Side-chain substitutions in a nanobody directed at a Bacillota epimerase-like protein

The target is a nucleoside-diphosphate-sugar epimerases-like protein from Bacillota, possibly a single domain of it.

Target sequence: MLLIIGITGHSGRYFLQELIKNKYEENIRCIVRETSDTSMLDSSGLKIEKVVGDIREKKFIDRCMKGVDIVVHIVNIRYTLQIIKTSH

Starting nanobody, numbered sequentially along the chain: EVQLQESGGGLVQAGGSLRLSCAASGSIPSILVMGWYRQAPGKQREVVAVIFSSGNAMYVDSVKGRFTISRDNAKNTVYLQMNSLKPEDTAVYYCNVLGLGGRLTAEWGKGTLVTVSS

Predicted starting complex, target first:
Amino acid sequence: MLLIIGITGHSGRYFLQELIKNKYEENIRCIVRETSDTSMLDSSGLKIEKVVGDIREKKFIDRCMKGVDIVVHIVNIRYTLQIIKTSH
Amino acid sequence: EVQLQESGGGLVQAGGSLRLSCAASGSIPSILVMGWYRQAPGKQREVVAVIFSSGNAMYVDSVKGRFTISRDNAKNTVYLQMNSLKPEDTAVYYCNVLGLGGRLTAEWGKGTLVTVSS
């Protein structure tokens, strides 16, 4: 499973377009803010589960990591951070 | 498996330029994102620049206007043109690719050392 942090931000839209273009078929968990406009996720045709919470909270992030093979962490325009974790 | 080969590192005086290259080889999937990261002594690895298959690129603020990332999709190669180099740019530079074959995979290069002397 793919976990994405920051998908609704500016850089996140470019990554979303890569997934759509390549017709990504696996389940995706997206951590979003309650106030985020997620309509582009809804219209993407991707298998997206939206999860609201604070990534600084250990219990929350531990729950989000269940079943996750790869994490893509996308920060705002000023910080582009891609965290890629491969686990079995 | 994808294997990554970085090149172009070296010693350069402040104000100088270097161009890094990273070629992907082996069983090459669709490459969604390519990027450059760096790790200075005693510091954590940080993003420098990423580039999507569309050609859109993102940079950390400290390198904007000085560094340019580009990719050649036909050669599965990413480049980093580094101009106006500063001593604080001294680090091991790593290339990274996010590829999609049967599965989403992430691969890291072995790194190339860039040393900028004052």

The structures and effects on binding described here are presumably reasonable estimates, but all are computed and none has been measured.

The first variant carries Leu98Ser in CDR3 of the nanobody, where the leucine packs against target Phe15. Relative to the starting design, it is computed to be strongly unfavorable. No reliable binding pose emerges, so the serine's contacts cannot be described. A small polar side chain probably leaves the phenylalanine ring without the hydrophobic partner it needs. The starting design remains the incumbent, the best design so far.

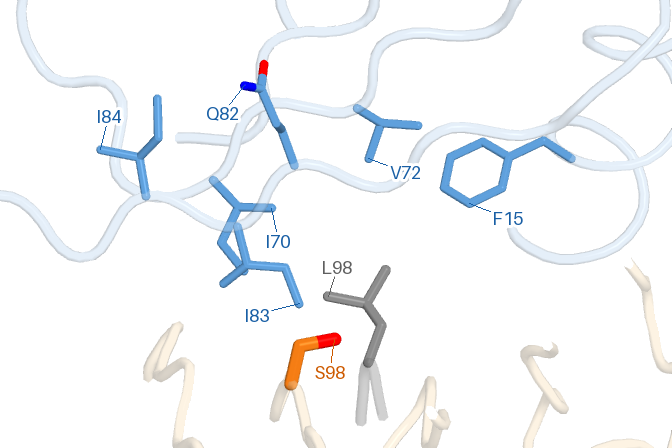
Leu98Ser near target Phe15, Ile70 and Ile83, with the old side chain in gray, the new one in orange and target residues in blue. Each close-up shows one of several predicted models, with close polar atoms joined by dashes; only those that persist from model to model count as bonds in the text.

Met58Tyr alters a CDR2 residue that rests on Ser11 and Tyr14 of a target helix. The calculation disfavors it. The tyrosine still meets target Tyr14 but no longer reaches Ser11, which suggests that a rigid ring follows this surface less closely than a flexible aliphatic chain.

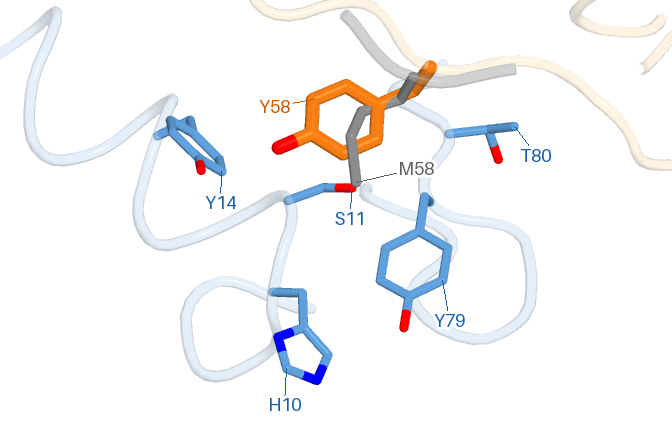
Met58Tyr beside target His10, Ser11 and Tyr14.

In CDR1, Leu32Arg replaces a leucine lying against target Glu18 and Asn22. The predicted effect is negative, and the nanobody is not placed with any certainty. Although arginine could in principle pair with the glutamate, the site seems better served by a compact nonpolar group.

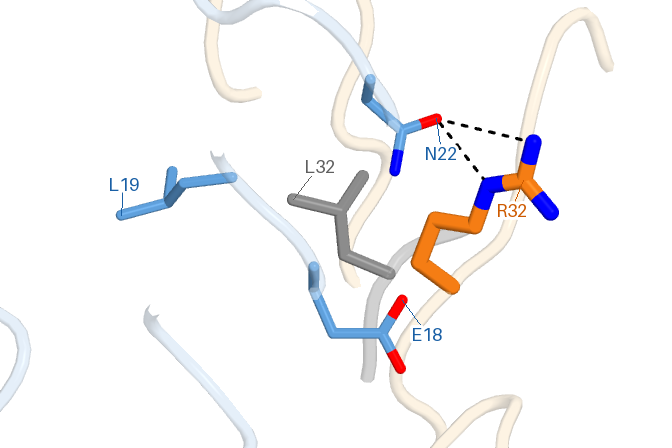
Leu32Arg with target Glu18, Leu19 and Asn22.

Val50Phe enlarges a CDR2 residue that only grazes target Gln82. The calculation is essentially indifferent to it, and the incumbent keeps its valine. The phenylalanine lies against target Tyr79, Thr80 and Leu81, while nanobody Ser30 gains a hydrogen bond to target Asn22. Why these added contacts bring no advantage is unclear.

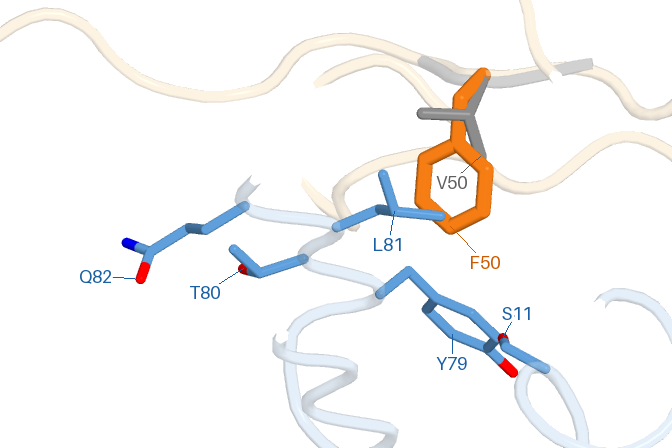
Val50Phe next to target Tyr79, Thr80, Leu81 and Gln82.

The next variant combines Phe52Met/Met58Tyr/Ala106Phe. In CDR2, Phe52 covers target Tyr14, Phe15 and Glu18, and Met58 contacts target Ser11 and Tyr14; in CDR3, Ala106 lightly brushes target Ile70 and Thr86. The combination is computed to be unfavorable and yields no dependable pose. Met58Tyr was already disfavored alone, but the share of each substitution cannot be separated here.

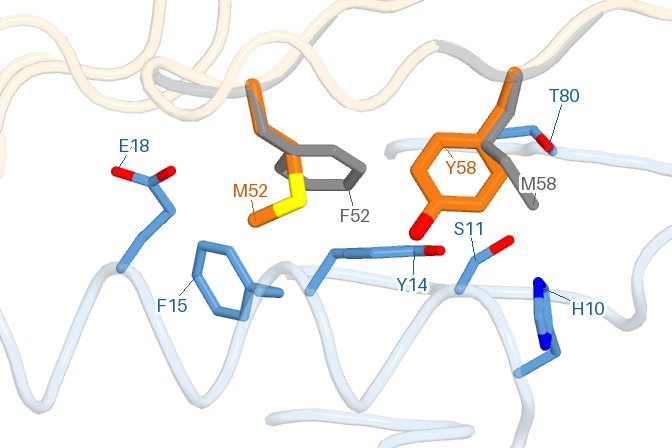
Met58Tyr and Phe52Met, laid onto the earlier design's pose, near target Ser11, Tyr14, Phe15 and Glu18.

Pro29Ser/Met58Leu pairs a change at a CDR1 proline that has no persistent target contact with another replacement of the methionine on target Ser11 and Tyr14. The predicted effect is positive, and this variant becomes the incumbent. Leu58 preserves the methionine's contacts and adds target Thr80. Elsewhere, nanobody Ser30 hydrogen-bonds to target Asn22, Leu100 packs against that same asparagine, and Leu98 reaches target Ile70. The branched leucine may fit the helix more snugly, while Ser29, which makes no lasting contact either, could act through the shape of its loop. Neither is tested alone.

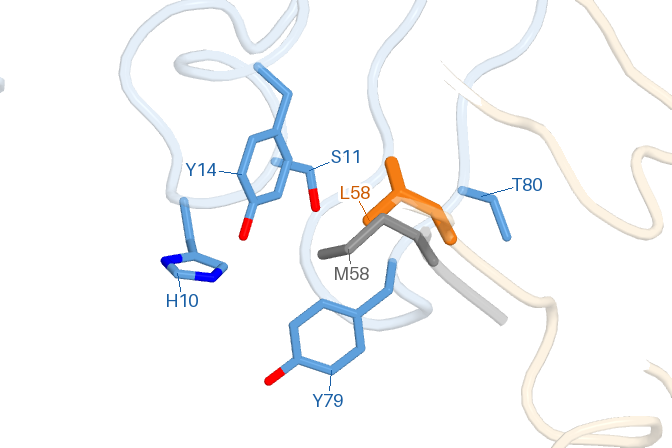
Met58Leu among target Ser11, Tyr14 and Thr80.

Phe52Leu changes the CDR2 ring that, in the new incumbent, touches target Tyr14, Phe15, Glu18 and Leu81. It is disfavored by the calculation. Leucine retains target Tyr14 and Glu18 but falls short of Phe15 and Leu81. The loss spreads to its neighbors: nanobody Leu32 leaves target Glu18, and Ser53 gives up its backbone hydrogen bond to that glutamate and its hydrogen bond to target Lys21. The ring apparently helps seat the surrounding loops on the helix.

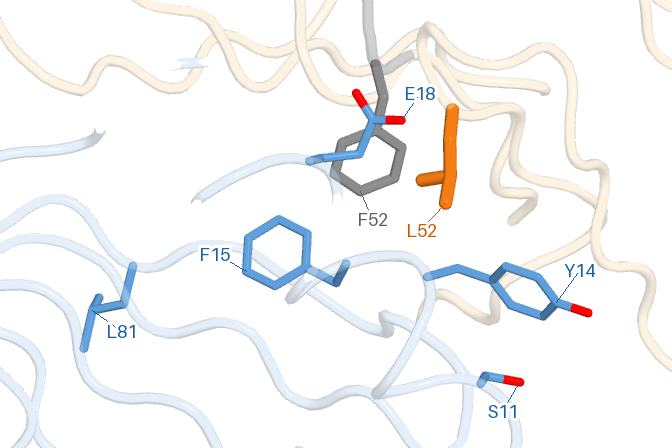
Phe52Leu facing target Tyr14, Phe15, Glu18 and Leu81.

Asn56Ser/Leu58Arg modifies CDR2 where the asparagine leans on target Tyr14 and the leucine contacts target Ser11, Tyr14 and Thr80. The pair is computed to be unfavorable. Ser56 stays on the tyrosine, and Arg58 hydrogen-bonds to target His10 and Tyr14 while packing against Tyr14 and Tyr79. However, position 58 loses target Ser11 and Thr80, and the bond from nanobody Ser53 to target Lys21 disappears. The new polar contacts may not repay the cost of partly burying a charge, although the serine could also contribute.

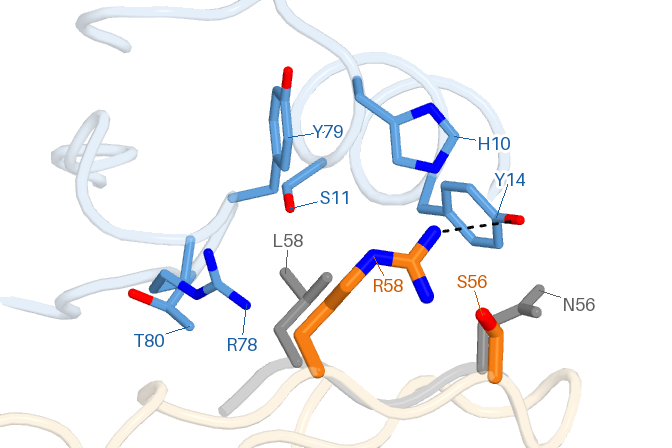
Leu58Arg and Asn56Ser around target His10, Ser11, Tyr14 and Tyr79.

Phe52Met, now on its own, again replaces the ring that spans target Tyr14, Phe15, Glu18 and Leu81. Its predicted effect is negative. Like leucine, methionine keeps only target Tyr14 and Glu18, and nanobody Ser53 again loses its backbone bond to target Glu18 and its bond to Lys21. The shared pattern suggests that hydrophobicity is insufficient here without the breadth of a phenyl ring.

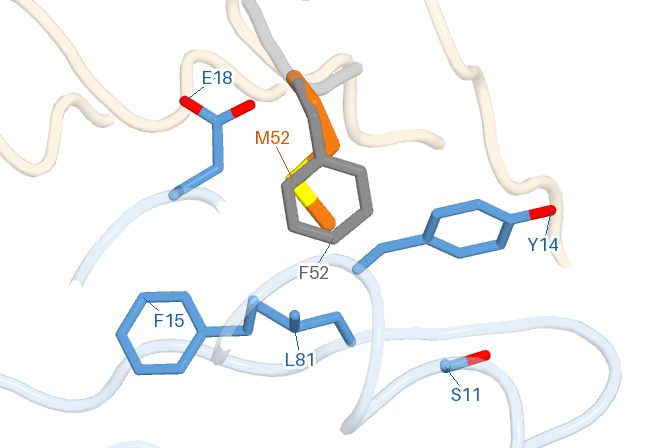
Phe52Met facing target Tyr14, Phe15, Glu18 and Leu81.

Ser53Glu/Leu58Phe exchanges the CDR2 serine that hydrogen-bonds to target Glu18 and Lys21, together with the leucine on target Ser11, Tyr14 and Thr80. The variant is computed to be roughly neutral and is not carried forward. Glu53 sits near the like charge of target Glu18 but hydrogen-bonds to target Asn22, and Phe58 touches only target Tyr14. Nanobody Ser54 gains a hydrogen bond to target Glu18 as Leu32 loses contact with it. The new bonds may offset the repulsion and reduced packing.

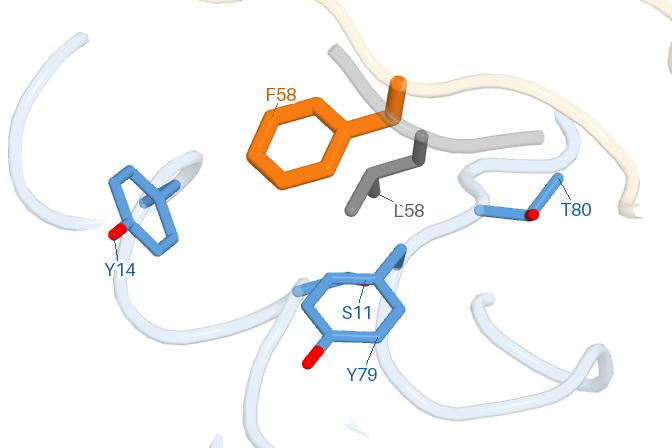
Leu58Phe with target Ser11, Tyr14, Tyr79 and Thr80.

Phe52Met/Leu58Tyr alters both the ring on target Tyr14, Phe15, Glu18 and Leu81 and the leucine on target Ser11, Tyr14 and Thr80. The calculation strongly disfavors it. Met52 is left with target Tyr14 and Tyr58 with target Thr80. Nanobody Leu32 comes away from target Glu18, and Ser53 loses its backbone bond to that residue and its bond to target Lys21. Since the penalty exceeds that of Phe52Met alone, the tyrosine appears to add a cost, probably by loosening the hold on the same helix.

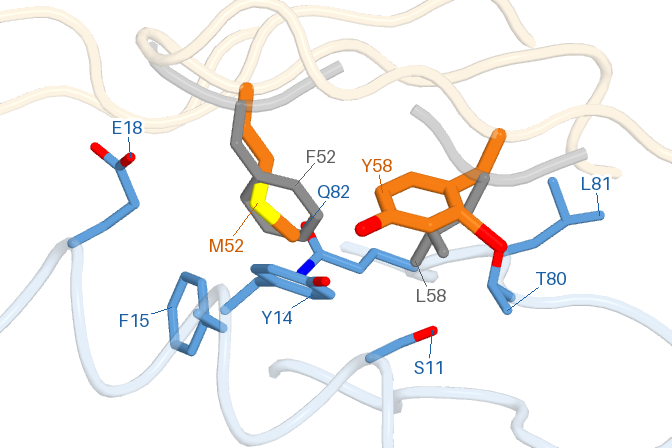
Phe52Met and Leu58Tyr near target Ser11, Tyr14, Phe15, Glu18 and Thr80.

In Ser53Gly/Asn56His, the substituted CDR2 residues are the serine bonded to target Glu18 and Lys21 and the asparagine resting on target Tyr14. This variant is favored by the calculation and takes over as incumbent. Gly53 necessarily forfeits the side-chain hydrogen bonds but keeps the backbone bond to target Glu18, and His56 packs against target Tyr14. The serine hydroxyl is thus dispensable in this setting. Glycine may ease the turn of the loop, or the imidazole may offer the tyrosine a broader face; the pair does not distinguish these explanations.

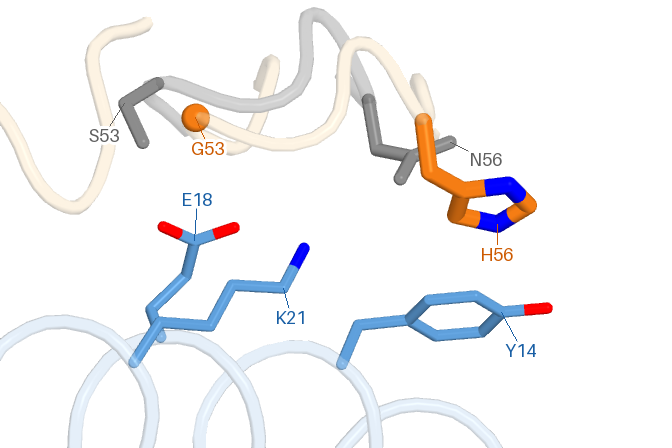
Ser53Gly and Asn56His alongside target Tyr14, Glu18 and Lys21.

Asn96Thr concerns a residue at the base of CDR3 with no sustained target contact. It is computed to be favorable and joins the incumbent. The threonine only skims target Ile83, and nanobody Leu100 loses its packing on target Asn22, so the contacts do little to explain the gain. Threonine's preference for strand conformations is one possible cause.

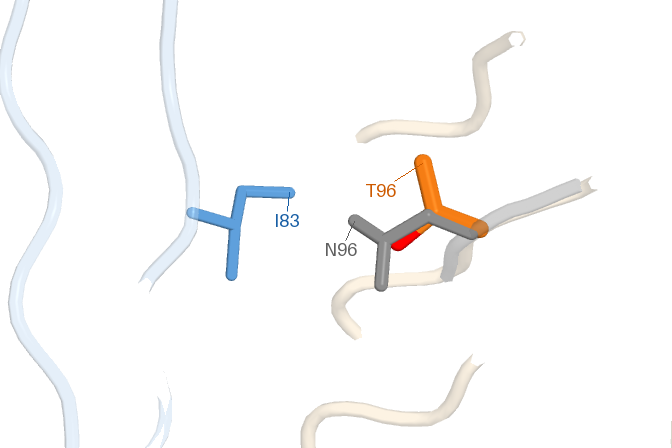
Asn96Thr near target Ile83, with the old binder laid onto the new pose.

Gly53Pro/Ser54Pro/Glu107Tyr replaces the CDR2 residues whose backbones hydrogen-bond to target Glu18, along with a CDR3 glutamate that forms a salt bridge with target Lys85. The predicted effect is strongly negative. Pro53 merely packs against target Glu18, Pro54 hardly reaches it, and Tyr107 finds no stable partner. Nanobody Phe52 also leaves the glutamate, while Ala106 loses its packing on target Ile70 and its backbone bond to Lys85. Proline has no amide hydrogen to donate, which readily accounts for the missing bonds to target Glu18, but the penalty cannot be divided among the three substitutions.

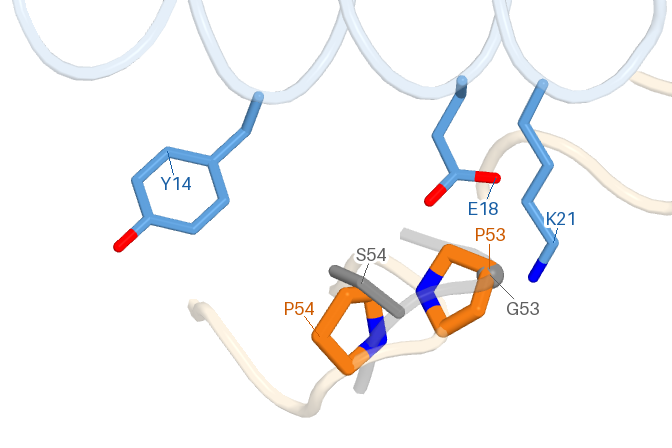
Ser54Pro and Gly53Pro opposite target Tyr14, Glu18 and Lys21.

Thr96Asn/Leu98Phe/Glu107Gln lies wholly in CDR3. It reverts the threonine that skims target Ile83, enlarges the leucine on target Phe15, Ile70 and Ile83, and neutralizes the glutamate paired with target Lys85. The calculation favors the combination, and all three substitutions pass into the incumbent. The pose shifts, with Phe98 now set among target Phe15, Val72, Tyr79, Thr80 and Leu81. Asn96 just touches target Tyr79, and Gln107 has no lasting contact.

In the framework, nanobody Tyr37 moves its hydrogen bond from the backbone of target Ile83 to that of Tyr79, and Val47 gains target Ile77 and Arg78. Nanobody Phe52 releases target Leu81, and Leu58 releases target Tyr79. A larger ring filling a mostly hydrophobic hollow is a plausible source of the gain, and would agree with the cost of serine at position 98, but Leu98Phe is not isolated. The salt bridge to target Lys85 is evidently not required in this pose.

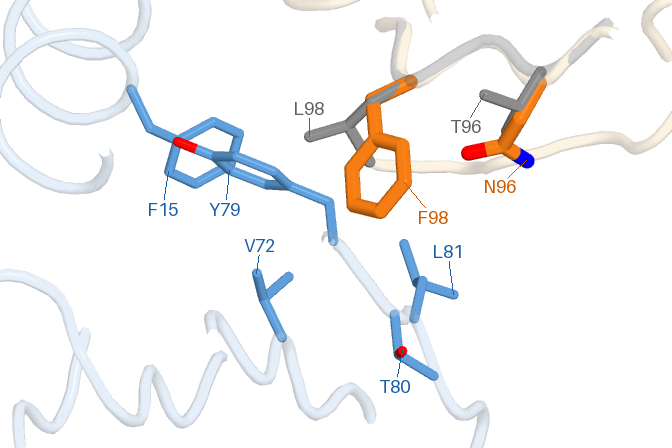
Leu98Phe and Thr96Asn with target Phe15, Val72, Tyr79, Thr80 and Leu81, the old binder laid onto the new pose.

Phe52Trp/Leu58Arg returns to CDR2, where the phenylalanine now contacts target Tyr14, Phe15, Glu18 and Tyr79, and the leucine target Ser11, Tyr14 and Ile77. It is computed to be unfavorable. Trp52 adds target Ser11 and a hydrogen bond to Tyr79 but loses Phe15. Arg58 packs against target His10 and Ile77 and bonds to the histidine, abandoning Ser11 and Tyr14. Nanobody Val33 gains target Tyr79, whereas Val60 loses target Ile77. Either substitution could be responsible, and again extra hydrogen bonds do not seem to compensate for displaced packing.

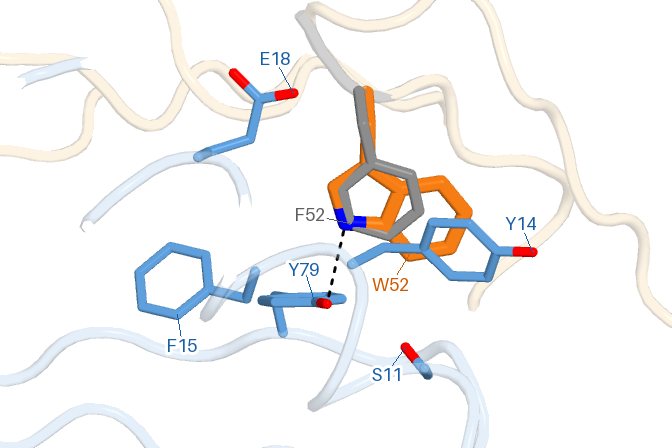
Phe52Trp among target Ser11, Tyr14, Phe15, Glu18 and Tyr79.

Phe52Gly/Ser54Asp removes the ring on target Tyr14, Phe15, Glu18 and Tyr79 and replaces the serine whose backbone bonds to target Glu18. The variant is strongly disfavored by the calculation, which finds no trustworthy pose. Glycine would leave a gap over the aromatic patch and aspartate would bring a negative charge near the glutamate, so both may contribute.

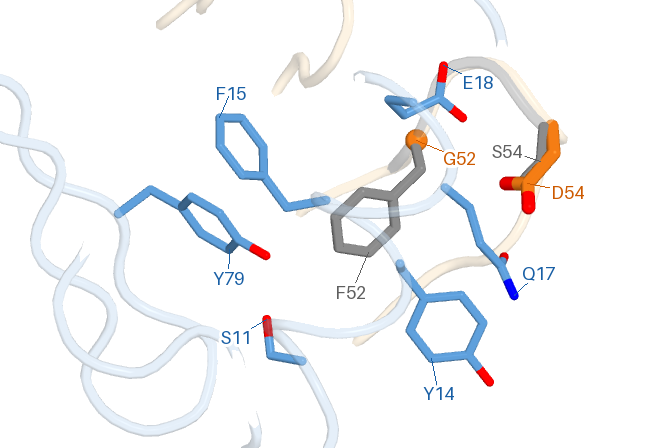
Phe52Gly and Ser54Asp, laid onto the earlier design's pose, near target Tyr14, Phe15, Glu18 and Tyr79.

The best design overall is therefore the incumbent established by Thr96Asn/Leu98Phe/Glu107Gln. It differs from the start by Pro29Ser/Ser53Gly/Asn56His/Met58Leu/Leu98Phe/Glu107Gln, is computed to be far more favorable, and has a confidently predicted interface.

Final nanobody sequence: EVQLQESGGGLVQAGGSLRLSCAASGSISSILVMGWYRQAPGKQREVVAVIFGSGHALYVDSVKGRFTISRDNAKNTVYLQMNSLKPEDTAVYYCNVFGLGGRLTAQWGKGTLVTVSS

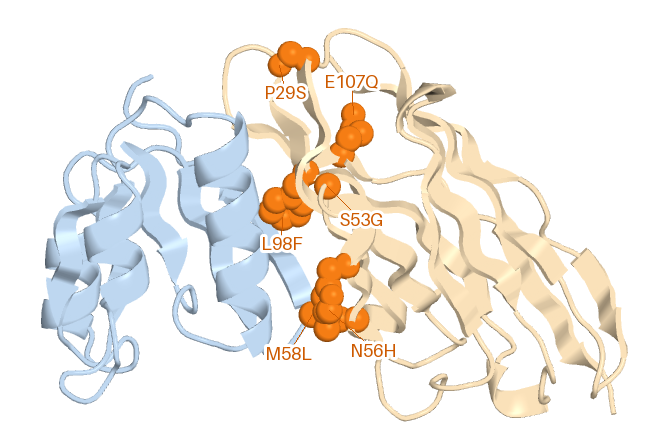
The final complex, with the target in pale blue, the nanobody in pale orange and side chains that differ from the start as orange spheres.

The predictions favor a binder that covers the target helix bearing Tyr14, Phe15 and Glu18 and extends to the segment from Ile77 to Leu81. On the nanobody, they favor phenylalanine at position 52, a large hydrophobic residue at 98 (phenylalanine in the best design), and leucine at 32 and 58. Positions 53 and 54 are best left able to donate backbone hydrogen bonds to target Glu18, with His56 beside them packing on and bonding to target Tyr14. The final model also has nanobody Tyr37 bonded to the backbone of target Tyr79, Arg103 paired with target Glu26 and Asp69, and Leu104 on target Leu2 and Leu81, although these positions are never varied.

The calculations argue against shrinking nanobody Phe52, placing serine at 98, arginine at 32 or tyrosine at 58. With less certainty, because they appear only in combinations, they also discourage tryptophan at 52, arginine at 58, prolines at 53 and 54, and aspartate at 54. In these predictions, close nonpolar packing on the target's aromatic residues and intact backbone bonds to its Glu18 appear to matter more than additional side-chain hydrogen bonds.